Biochemist: The target is a bacterial polymerase nucleotidyl transferase domain-containing protein.

Target sequence: MATISEVVRKCKAALEIYYGSQFKGLILYGSVARNQADSMSDIDLLVLLSKPFDYFSELRQVIDVLYPIQLESEQLISAKPVPPDEFESGSIQLYRNAKREGILV

Starting binder: MSEVARLVQRLIESNSEREKVEIMEELYRLVANDRDLFKEFHEIVLNLSDEDAERLKAVARQLKKYAGTNPKVPKVAVLIVVAASSR

Modelled complex:
Amino acid sequence: MATISEVVRKCKAALEIYYGSQFKGLILYGSVARNQADSMSDIDLLVLLSKPFDYFSELRQVIDVLYPIQLESEQLISAKPVPPDEFESGSIQLYRNAKREGILV
Amino acid sequence: MSEVARLVQRLIESNSEREKVEIMEELYRLVANDRDLFKEFHEIVLNLSDEDAERLKAVARQLKKYAGTNPKVPKVAVLIVVAASSR
């Protein structure tokens, strides 16, 4: 099984390859970003993707892109697409928390 | 109560790993290619109590070991943790 650091690096690379210029960044947040992860922790990611996209359709696509990497990871990978402007505006508490504690990968 | 909601409740309450796998497979069949049911699944998980959401995440983590033999199961496990982390 790959380390968390290797998993996150592979996720970024796969998203860069698949999305090209639409990919604007990858934010690691949650317990891994806080250096509080244990064996029960998930790897929490925000995938910054430029609009347009339909959230549920794109969520499915992100999961499919990352699935080969999920097979190498002991932790479940929770990755969600977010437009950069919505992330920067902090429109919901999740984004505000990720801006405060998150790590740009 | 919808079929998706009933399956989620059964998944939380089940004491049988075999039954949990069967429920995960059925959830996959319902939501994999149906945007409205996928959205409904996501909303059901968002509206769970904290206790039930944690139980459901524990099921997802328990069953991720099926990745090599039953890819439907970890795909639903990912959908669970995505929805639970949006709470």
């Amino acid at each position: 099984m790959a380390t968390i650091s290797e998993v996150v690096r592979k996720c970024k690379a796969a998203l860069e390859i698949y999305y090209g210029s639409q990919f604007k960044g990858l934010i690691l947040y949650g317990s891994v970003a806080r250096n509080q992860a244990d064996s029960m922790s998930d790897i929490d990611l925000l995938v910054l993707l430029s609009k347009p996209f339909d959230y549920f359709s794109e969520l499915r696509q992100v999961i499919d892109v990352l699935y080969p990497i999920q097979l190498e990871s002991e932790q479940l990978i929770s990755a969600k697409p977010v437009p950069p402007d919505e992330f920067e505006s902090g429109s919901i508490q999740l984004y505000r928390n990720a801006k405060r504690e998150g790590i740009l990968v | 109560m919808s079929e998706v909601a009933r399956l989620v409740q059964r998944l939380i309450e089940s004491n049988s790993e075999r039954e949990k796998v069967e429920i995960m497979e059925e959830l996959y069949r319902l939501v994999a290619n149906d945007r409205d049911l996928f959205k409904e699944f996501h909303e059901i998980v968002l509206n769970l109590s904290d206790e039930d959401a944690e139980r459901l995440k524990a099921v997802a983590r328990q069953l991720k070991k099926y990745a090599g033999t039953n890819p439907k199961v970890p795909k639903v496990a990912v959908l669970i943790v995505v929805a639970a982390s949006s709470r």

Structural biologist: All structures and outcomes here are computed predictions, untested by experiment.

Biochemist: What does F38→G/V81→K do to the binder?

Structural biologist: It is predicted to be tolerated, without gain. On helix 5, K81 forms salt bridges with target D42 and D44, while glycine removes helix 3's aromatic packing against target F56, L59 and R60. The effects may cancel.

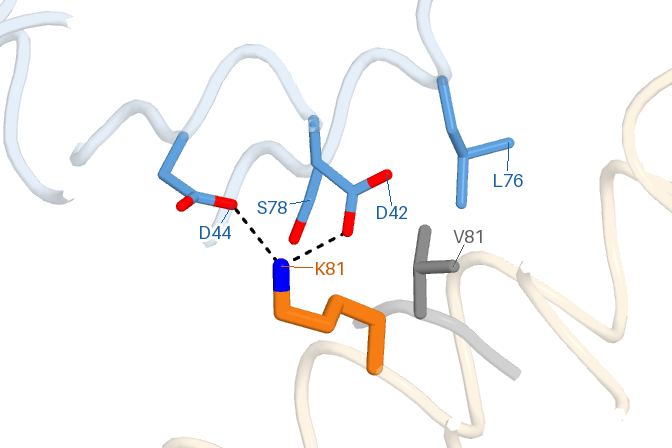
V81→K near target D42, D44 and S78, with the old side chain gray, the new orange and target residues blue. Dashes in these pictures mark polar contacts in a single prediction; the text goes by what most predictions agree on, which may be fewer bonds.

Biochemist: And R61→S/P71→G?

Structural biologist: That is expected to hurt badly. On helix 4, serine still touches target M40 but loses arginine's hydrogen bond to its backbone and salt bridge to target D42. G71 keeps its backbone bond to target Y67, though glycine could loosen helix 5.

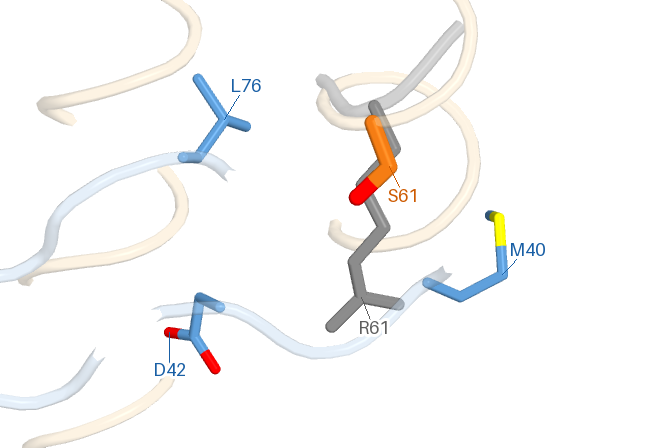
R61→S beside target M40 and D42.

Biochemist: What about A77→S/V82→L, on helix 5?

Structural biologist: The pair is predicted to be very damaging. S77 only grazes target L76, where alanine packs. L82 trades target S78 for I63 and A79, and binder S85 loses its hydrogen bonds, perhaps because leucine's bulk displaces the helix.

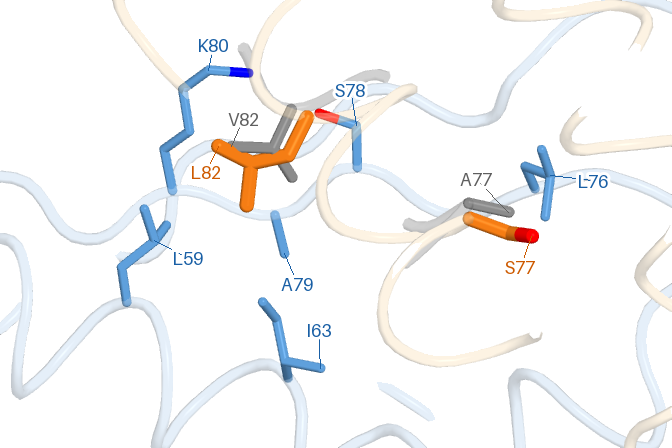
A77→S/V82→L among target L59, I63, L76 and K80.

Biochemist: How does S85→I/S86→E fare?

Structural biologist: It is expected to hurt greatly. At the end of helix 5, E86 gains a salt bridge to target K80, but isoleucine lacks the hydroxyl for serine's hydrogen bonds to target S78 and K80.

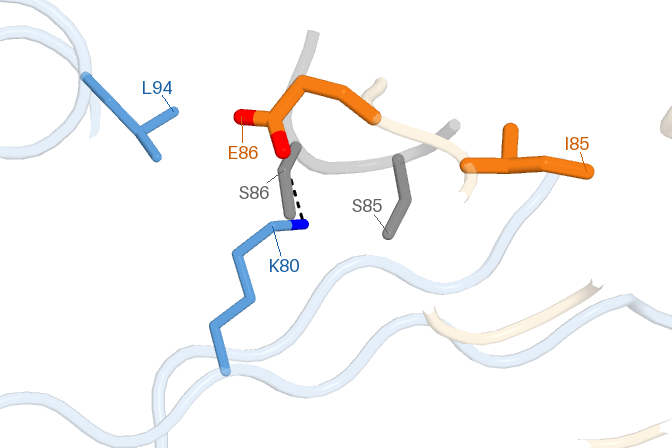
S85→I/S86→E near target K80 and L94, with the old binder overlaid on the new pose.

Biochemist: And V81→I?

Structural biologist: This is predicted to be neutral. Isoleucine, also branched and nonpolar, keeps valine's packing against target D42 and L76, losing only target S78.

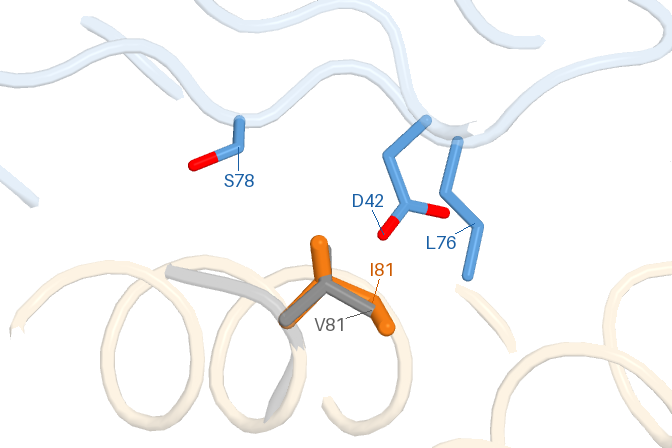
V81→I beside target D42, L76 and S78.

Biochemist: What happens with V78→L/V82→K?

Structural biologist: It is predicted to be severely damaging, and the binder cannot be placed reliably. Originally V78 rests against target I63 and Q70, and V82 against target L59, S78 and K80. Extra bulk, or positive charge near that target lysine, may be responsible.

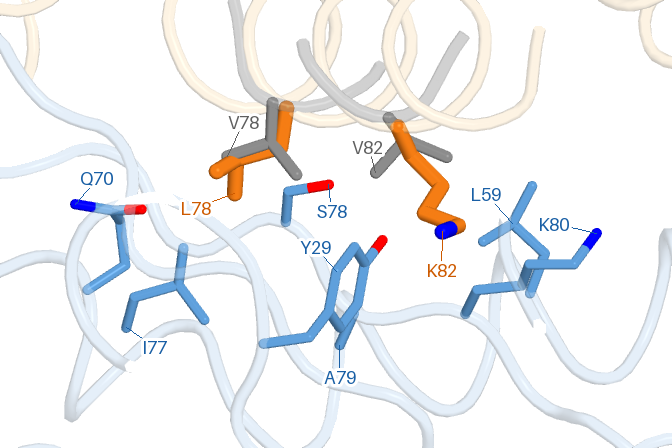
V78→L/V82→K with target L59, Q70, S78 and K80.

Biochemist: And N33→D/V81→I?

Structural biologist: Both together are predicted to be tolerated, leaving the start as the best design so far. Either residue at loop position 33 only brushes target R60, and I81 keeps valine's partners.

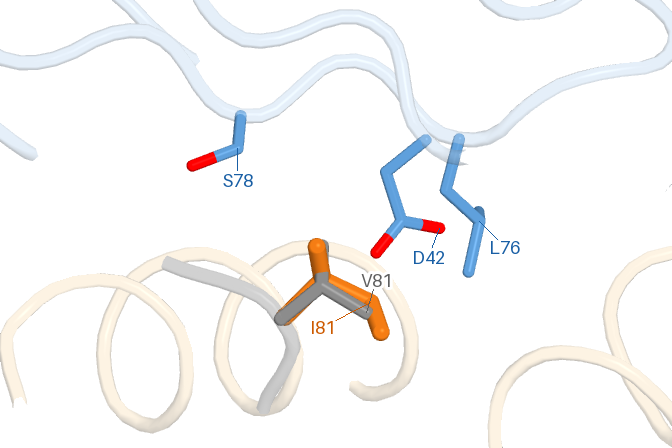
V81→I with target D42, L76 and S78.

Biochemist: What about K64→Y, on helix 4?

Structural biologist: It is expected to help, and becomes the best design so far. Tyrosine keeps lysine's packing against target E74 and L76. It exchanges a hydrogen bond to the target's E74 backbone for bonds to Q70 and the Q70 and S73 backbones. A ring tipped with a hydroxyl seems to suit this partly polar patch.

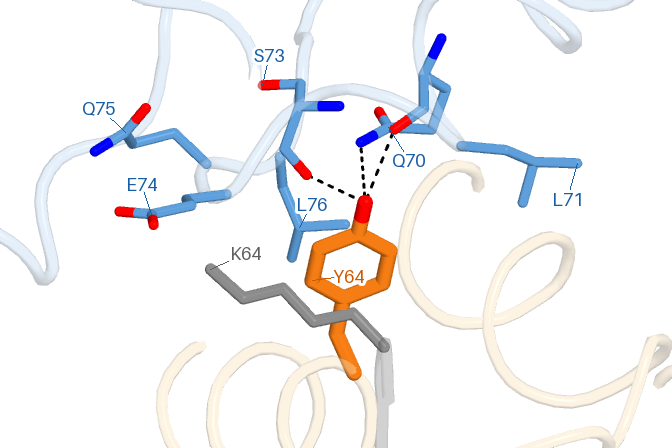
K64→Y among target Q70, S73, E74 and L76.

Biochemist: On that background, K39→L/S85→Y?

Structural biologist: This mutant is predicted to be damaging. L39 loses lysine's contact with target F56. Y85 hydrogen-bonds to target D42, but gives up serine's bonds to target S78 and K80. Either loss could matter.

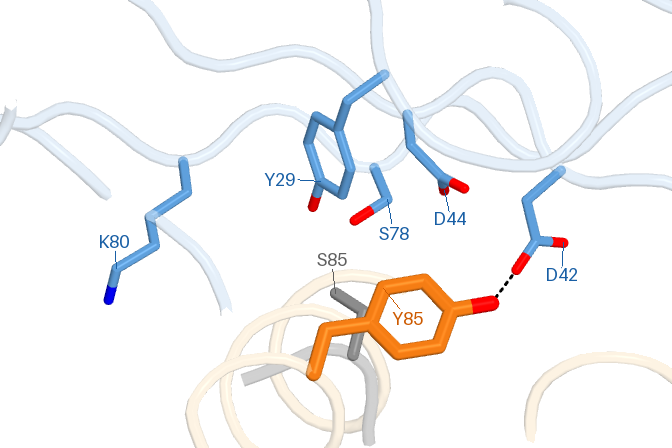
S85→Y near target D42, D44, S78 and K80.

Biochemist: And V81→I/V82→S?

Structural biologist: That is expected to hurt considerably. Small, polar S82 loses valine's packing against target L59, I63 and S78. Since V81→I is tolerated in the starting design, serine is the likelier cause.

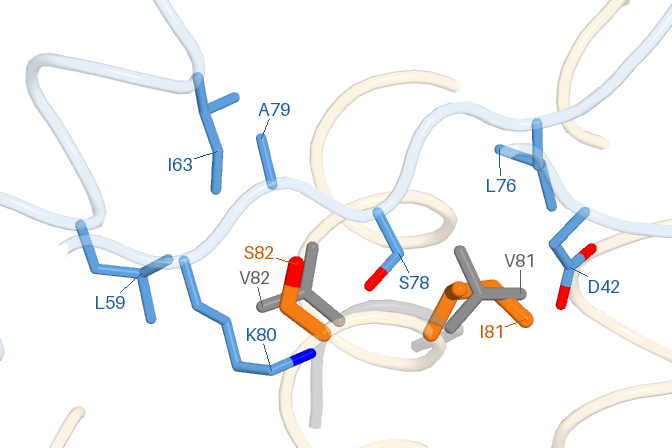
V81→I/V82→S among target L59, I63, L76 and S78.

Biochemist: How about H42→I/K75→T?

Structural biologist: It is predicted to be highly damaging. I42 still touches target F56, but on helix 5, short, uncharged T75 loses the salt bridge to target D64 and scarcely reaches target I63 and Y67. That may explain the drop, though neither mutation is isolated.

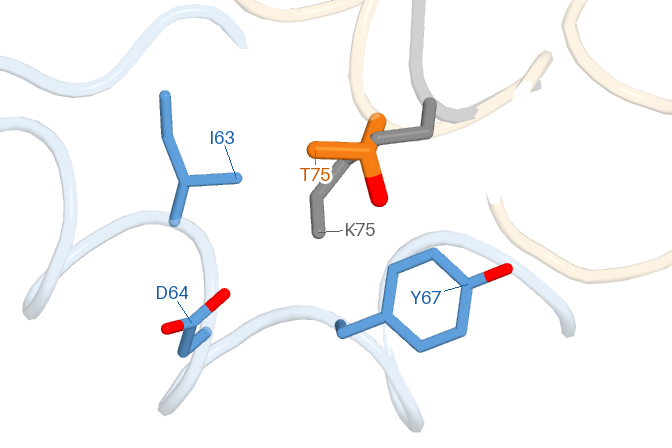
K75→T beside target I63, D64 and Y67.

Biochemist: And V81→Y?

Structural biologist: Tyrosine here is expected to hurt badly. It adds a hydrogen bond to target D42, but binder R61 loses its hold on target M40. The ring may crowd its neighbours.

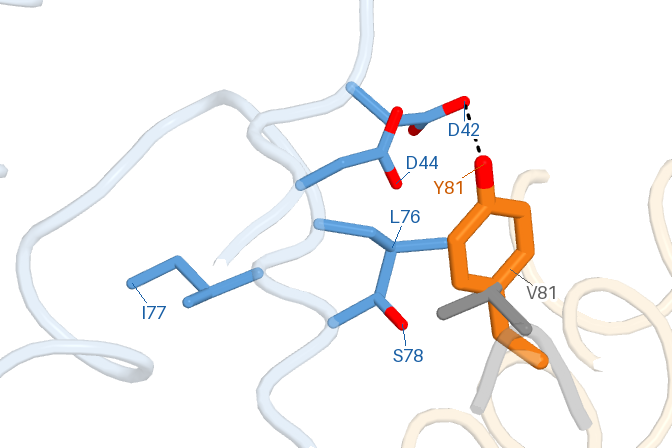
V81→Y near target D42, L76 and S78.

Biochemist: What does K39→Q/R61→H do?

Structural biologist: It is predicted to be advantageous, so both mutations carry forward. H61 replaces the salt bridge to target D42 with a hydrogen bond and packs against target L76 as well as M40. Q39 stays against target F56, and binder R35 regains target D54 and F56. Histidine's compact ring may fit better, but the credit belongs to the pair.

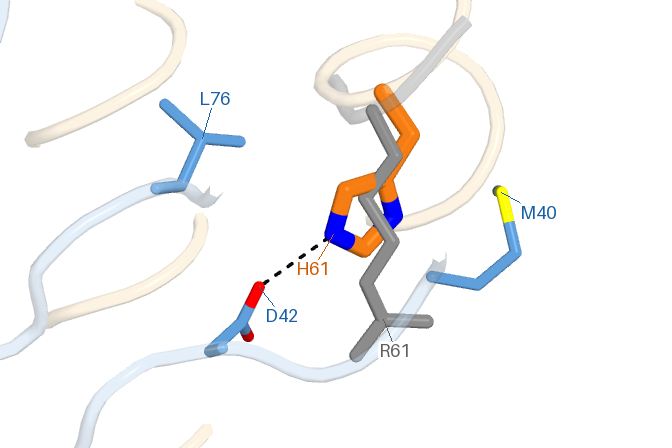
R61→H beside target M40, D42 and L76.

Biochemist: And R35→N/V82→Q?

Structural biologist: This pair is predicted to be very damaging. On helix 3, N35 hydrogen-bonds to target R60, abandoning the salt bridge to target D54. Q82 bonds to the target's A79 backbone but loses packing against S78 and K80, possibly a poor trade.

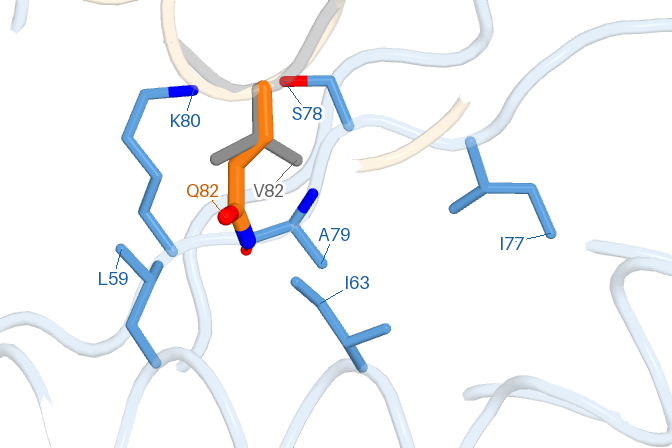
V82→Q among target L59, I63 and A79.

Biochemist: What about V82→N/S85→A?

Structural biologist: It is expected to hurt. N82 also bonds to the target's A79 backbone, but of valine's packing partners keeps only L59. Alanine cannot supply serine's hydrogen bonds to target S78 and K80.

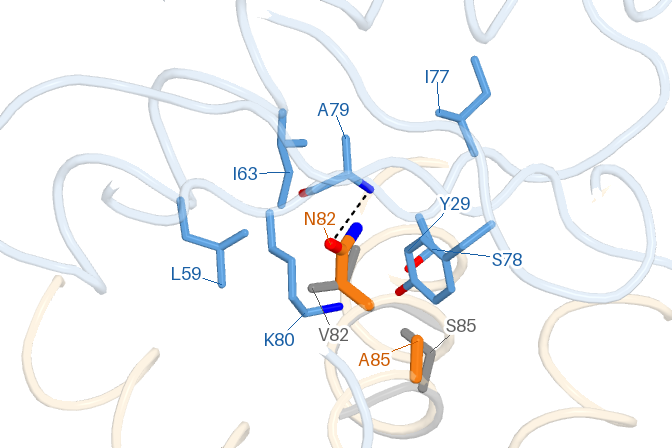
V82→N/S85→A near target L59, S78, A79 and K80.

Biochemist: And H61→R/S85→K?

Structural biologist: Together they are predicted to be strongly damaging. Both form salt bridges with target D42, and K85 with target D44 too. Yet histidine's packing and serine's hydrogen bonds vanish, and binder Y64 loses target Q70. Matching charges apparently cannot make up for that.

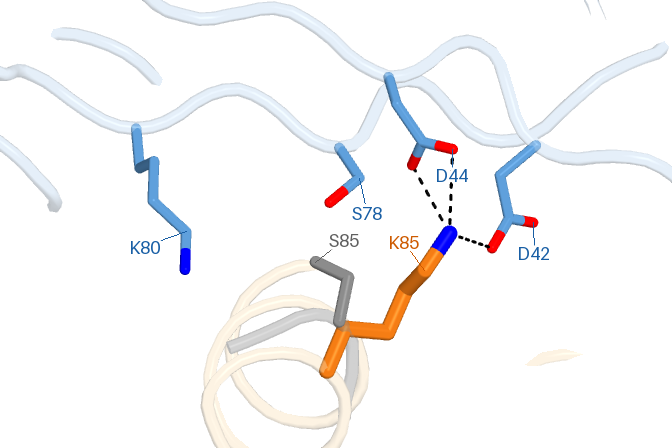
S85→K beside target D42, D44, S78 and K80.

Biochemist: How does R35→V fare?

Structural biologist: It is predicted to be tolerated, but is not kept. Valine loses the salt bridge to target D54 while packing against target F56 and R60, suggesting that the bridge is dispensable.

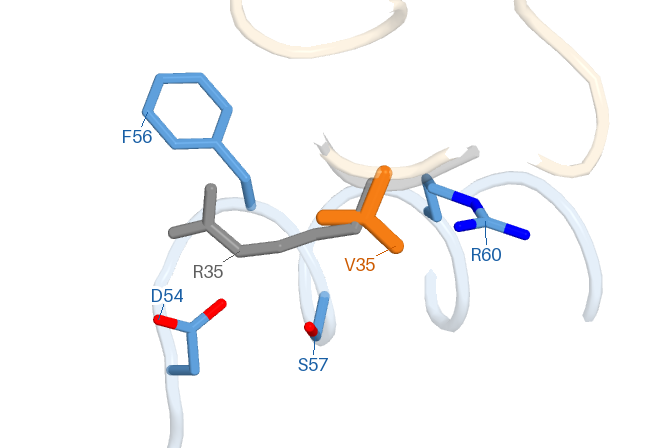
R35→V near target D54, F56 and R60.

Biochemist: And V81→R?

Structural biologist: That is expected to hurt greatly. Arginine forms a salt bridge with target D42, while binder H61 loses target D42 and L76. The long side chain probably competes with histidine for this spot.

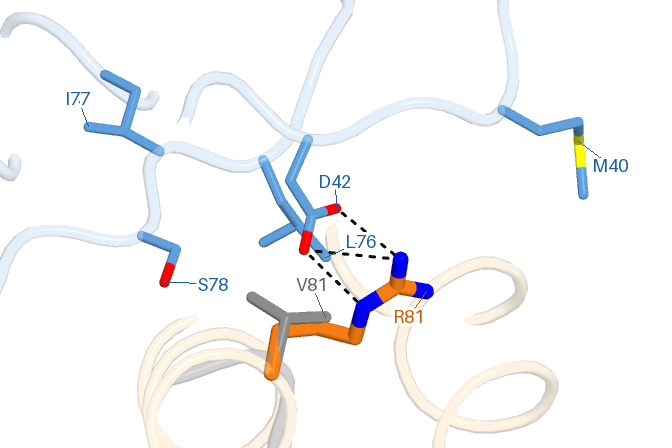
V81→R beside target M40, D42 and L76.

Biochemist: What about P74→G/L79→Y?

Structural biologist: This helix 5 pair is expected to help, and is kept. Y79 packs against target I63, which leucine hardly reaches. G74 largely releases target Y67, while binder A67 gains a backbone hydrogen bond to it. Added packing or a freer backbone could contribute.

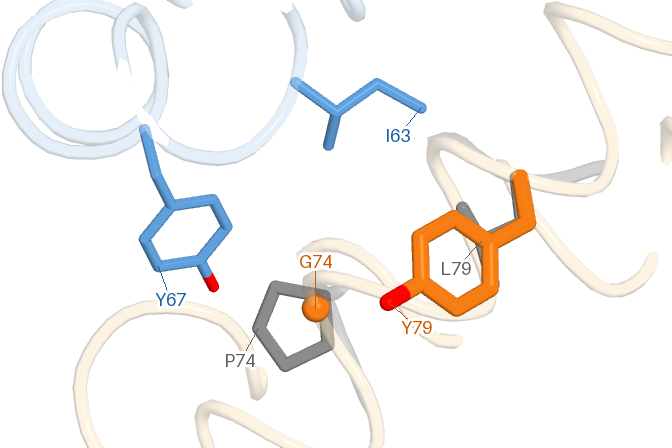
P74→G/L79→Y with target I63 and Y67.

Biochemist: Which design is best overall?

Structural biologist: The one carrying K39→Q/R61→H/K64→Y/P74→G/L79→Y. Its interface is confidently modelled and predicted to be far better than the start's.

Final binder: MSEVARLVQRLIESNSEREKVEIMEELYRLVANDRDLFQEFHEIVLNLSDEDAERLKAVAHQLYKYAGTNPKVGKVAVYIVVAASSR

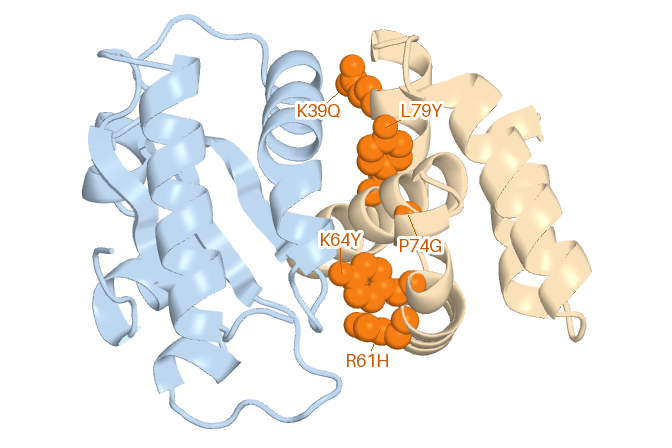
The final complex, with the target pale blue, the binder pale orange and side chains that differ from the start as orange spheres.

Biochemist: So what does this target want from a binder?

Structural biologist: On helix 4, the predictions favor rings that both pack and hydrogen-bond: H61 against target M40, D42 and L76, and Y64 against target Q70 and the following loop. On helix 5, they favor compact nonpolar residues at 78, 81 and 82, a small hydroxyl at 85 for target S78 and K80, lysine at 75 opposite target D64, and G74 together with Y79. Helix 3 covers target F56 and seems more forgiving.

They disfavor polar or larger residues at binder position 82 and replacements for S85, although that evidence comes from paired mutations. At 81, isoleucine is tolerated, as is lysine alongside F38→G in the starting design, but tyrosine and arginine are best avoided. A new salt bridge or hydrogen bond is seldom expected to help when it disrupts the contacts around it.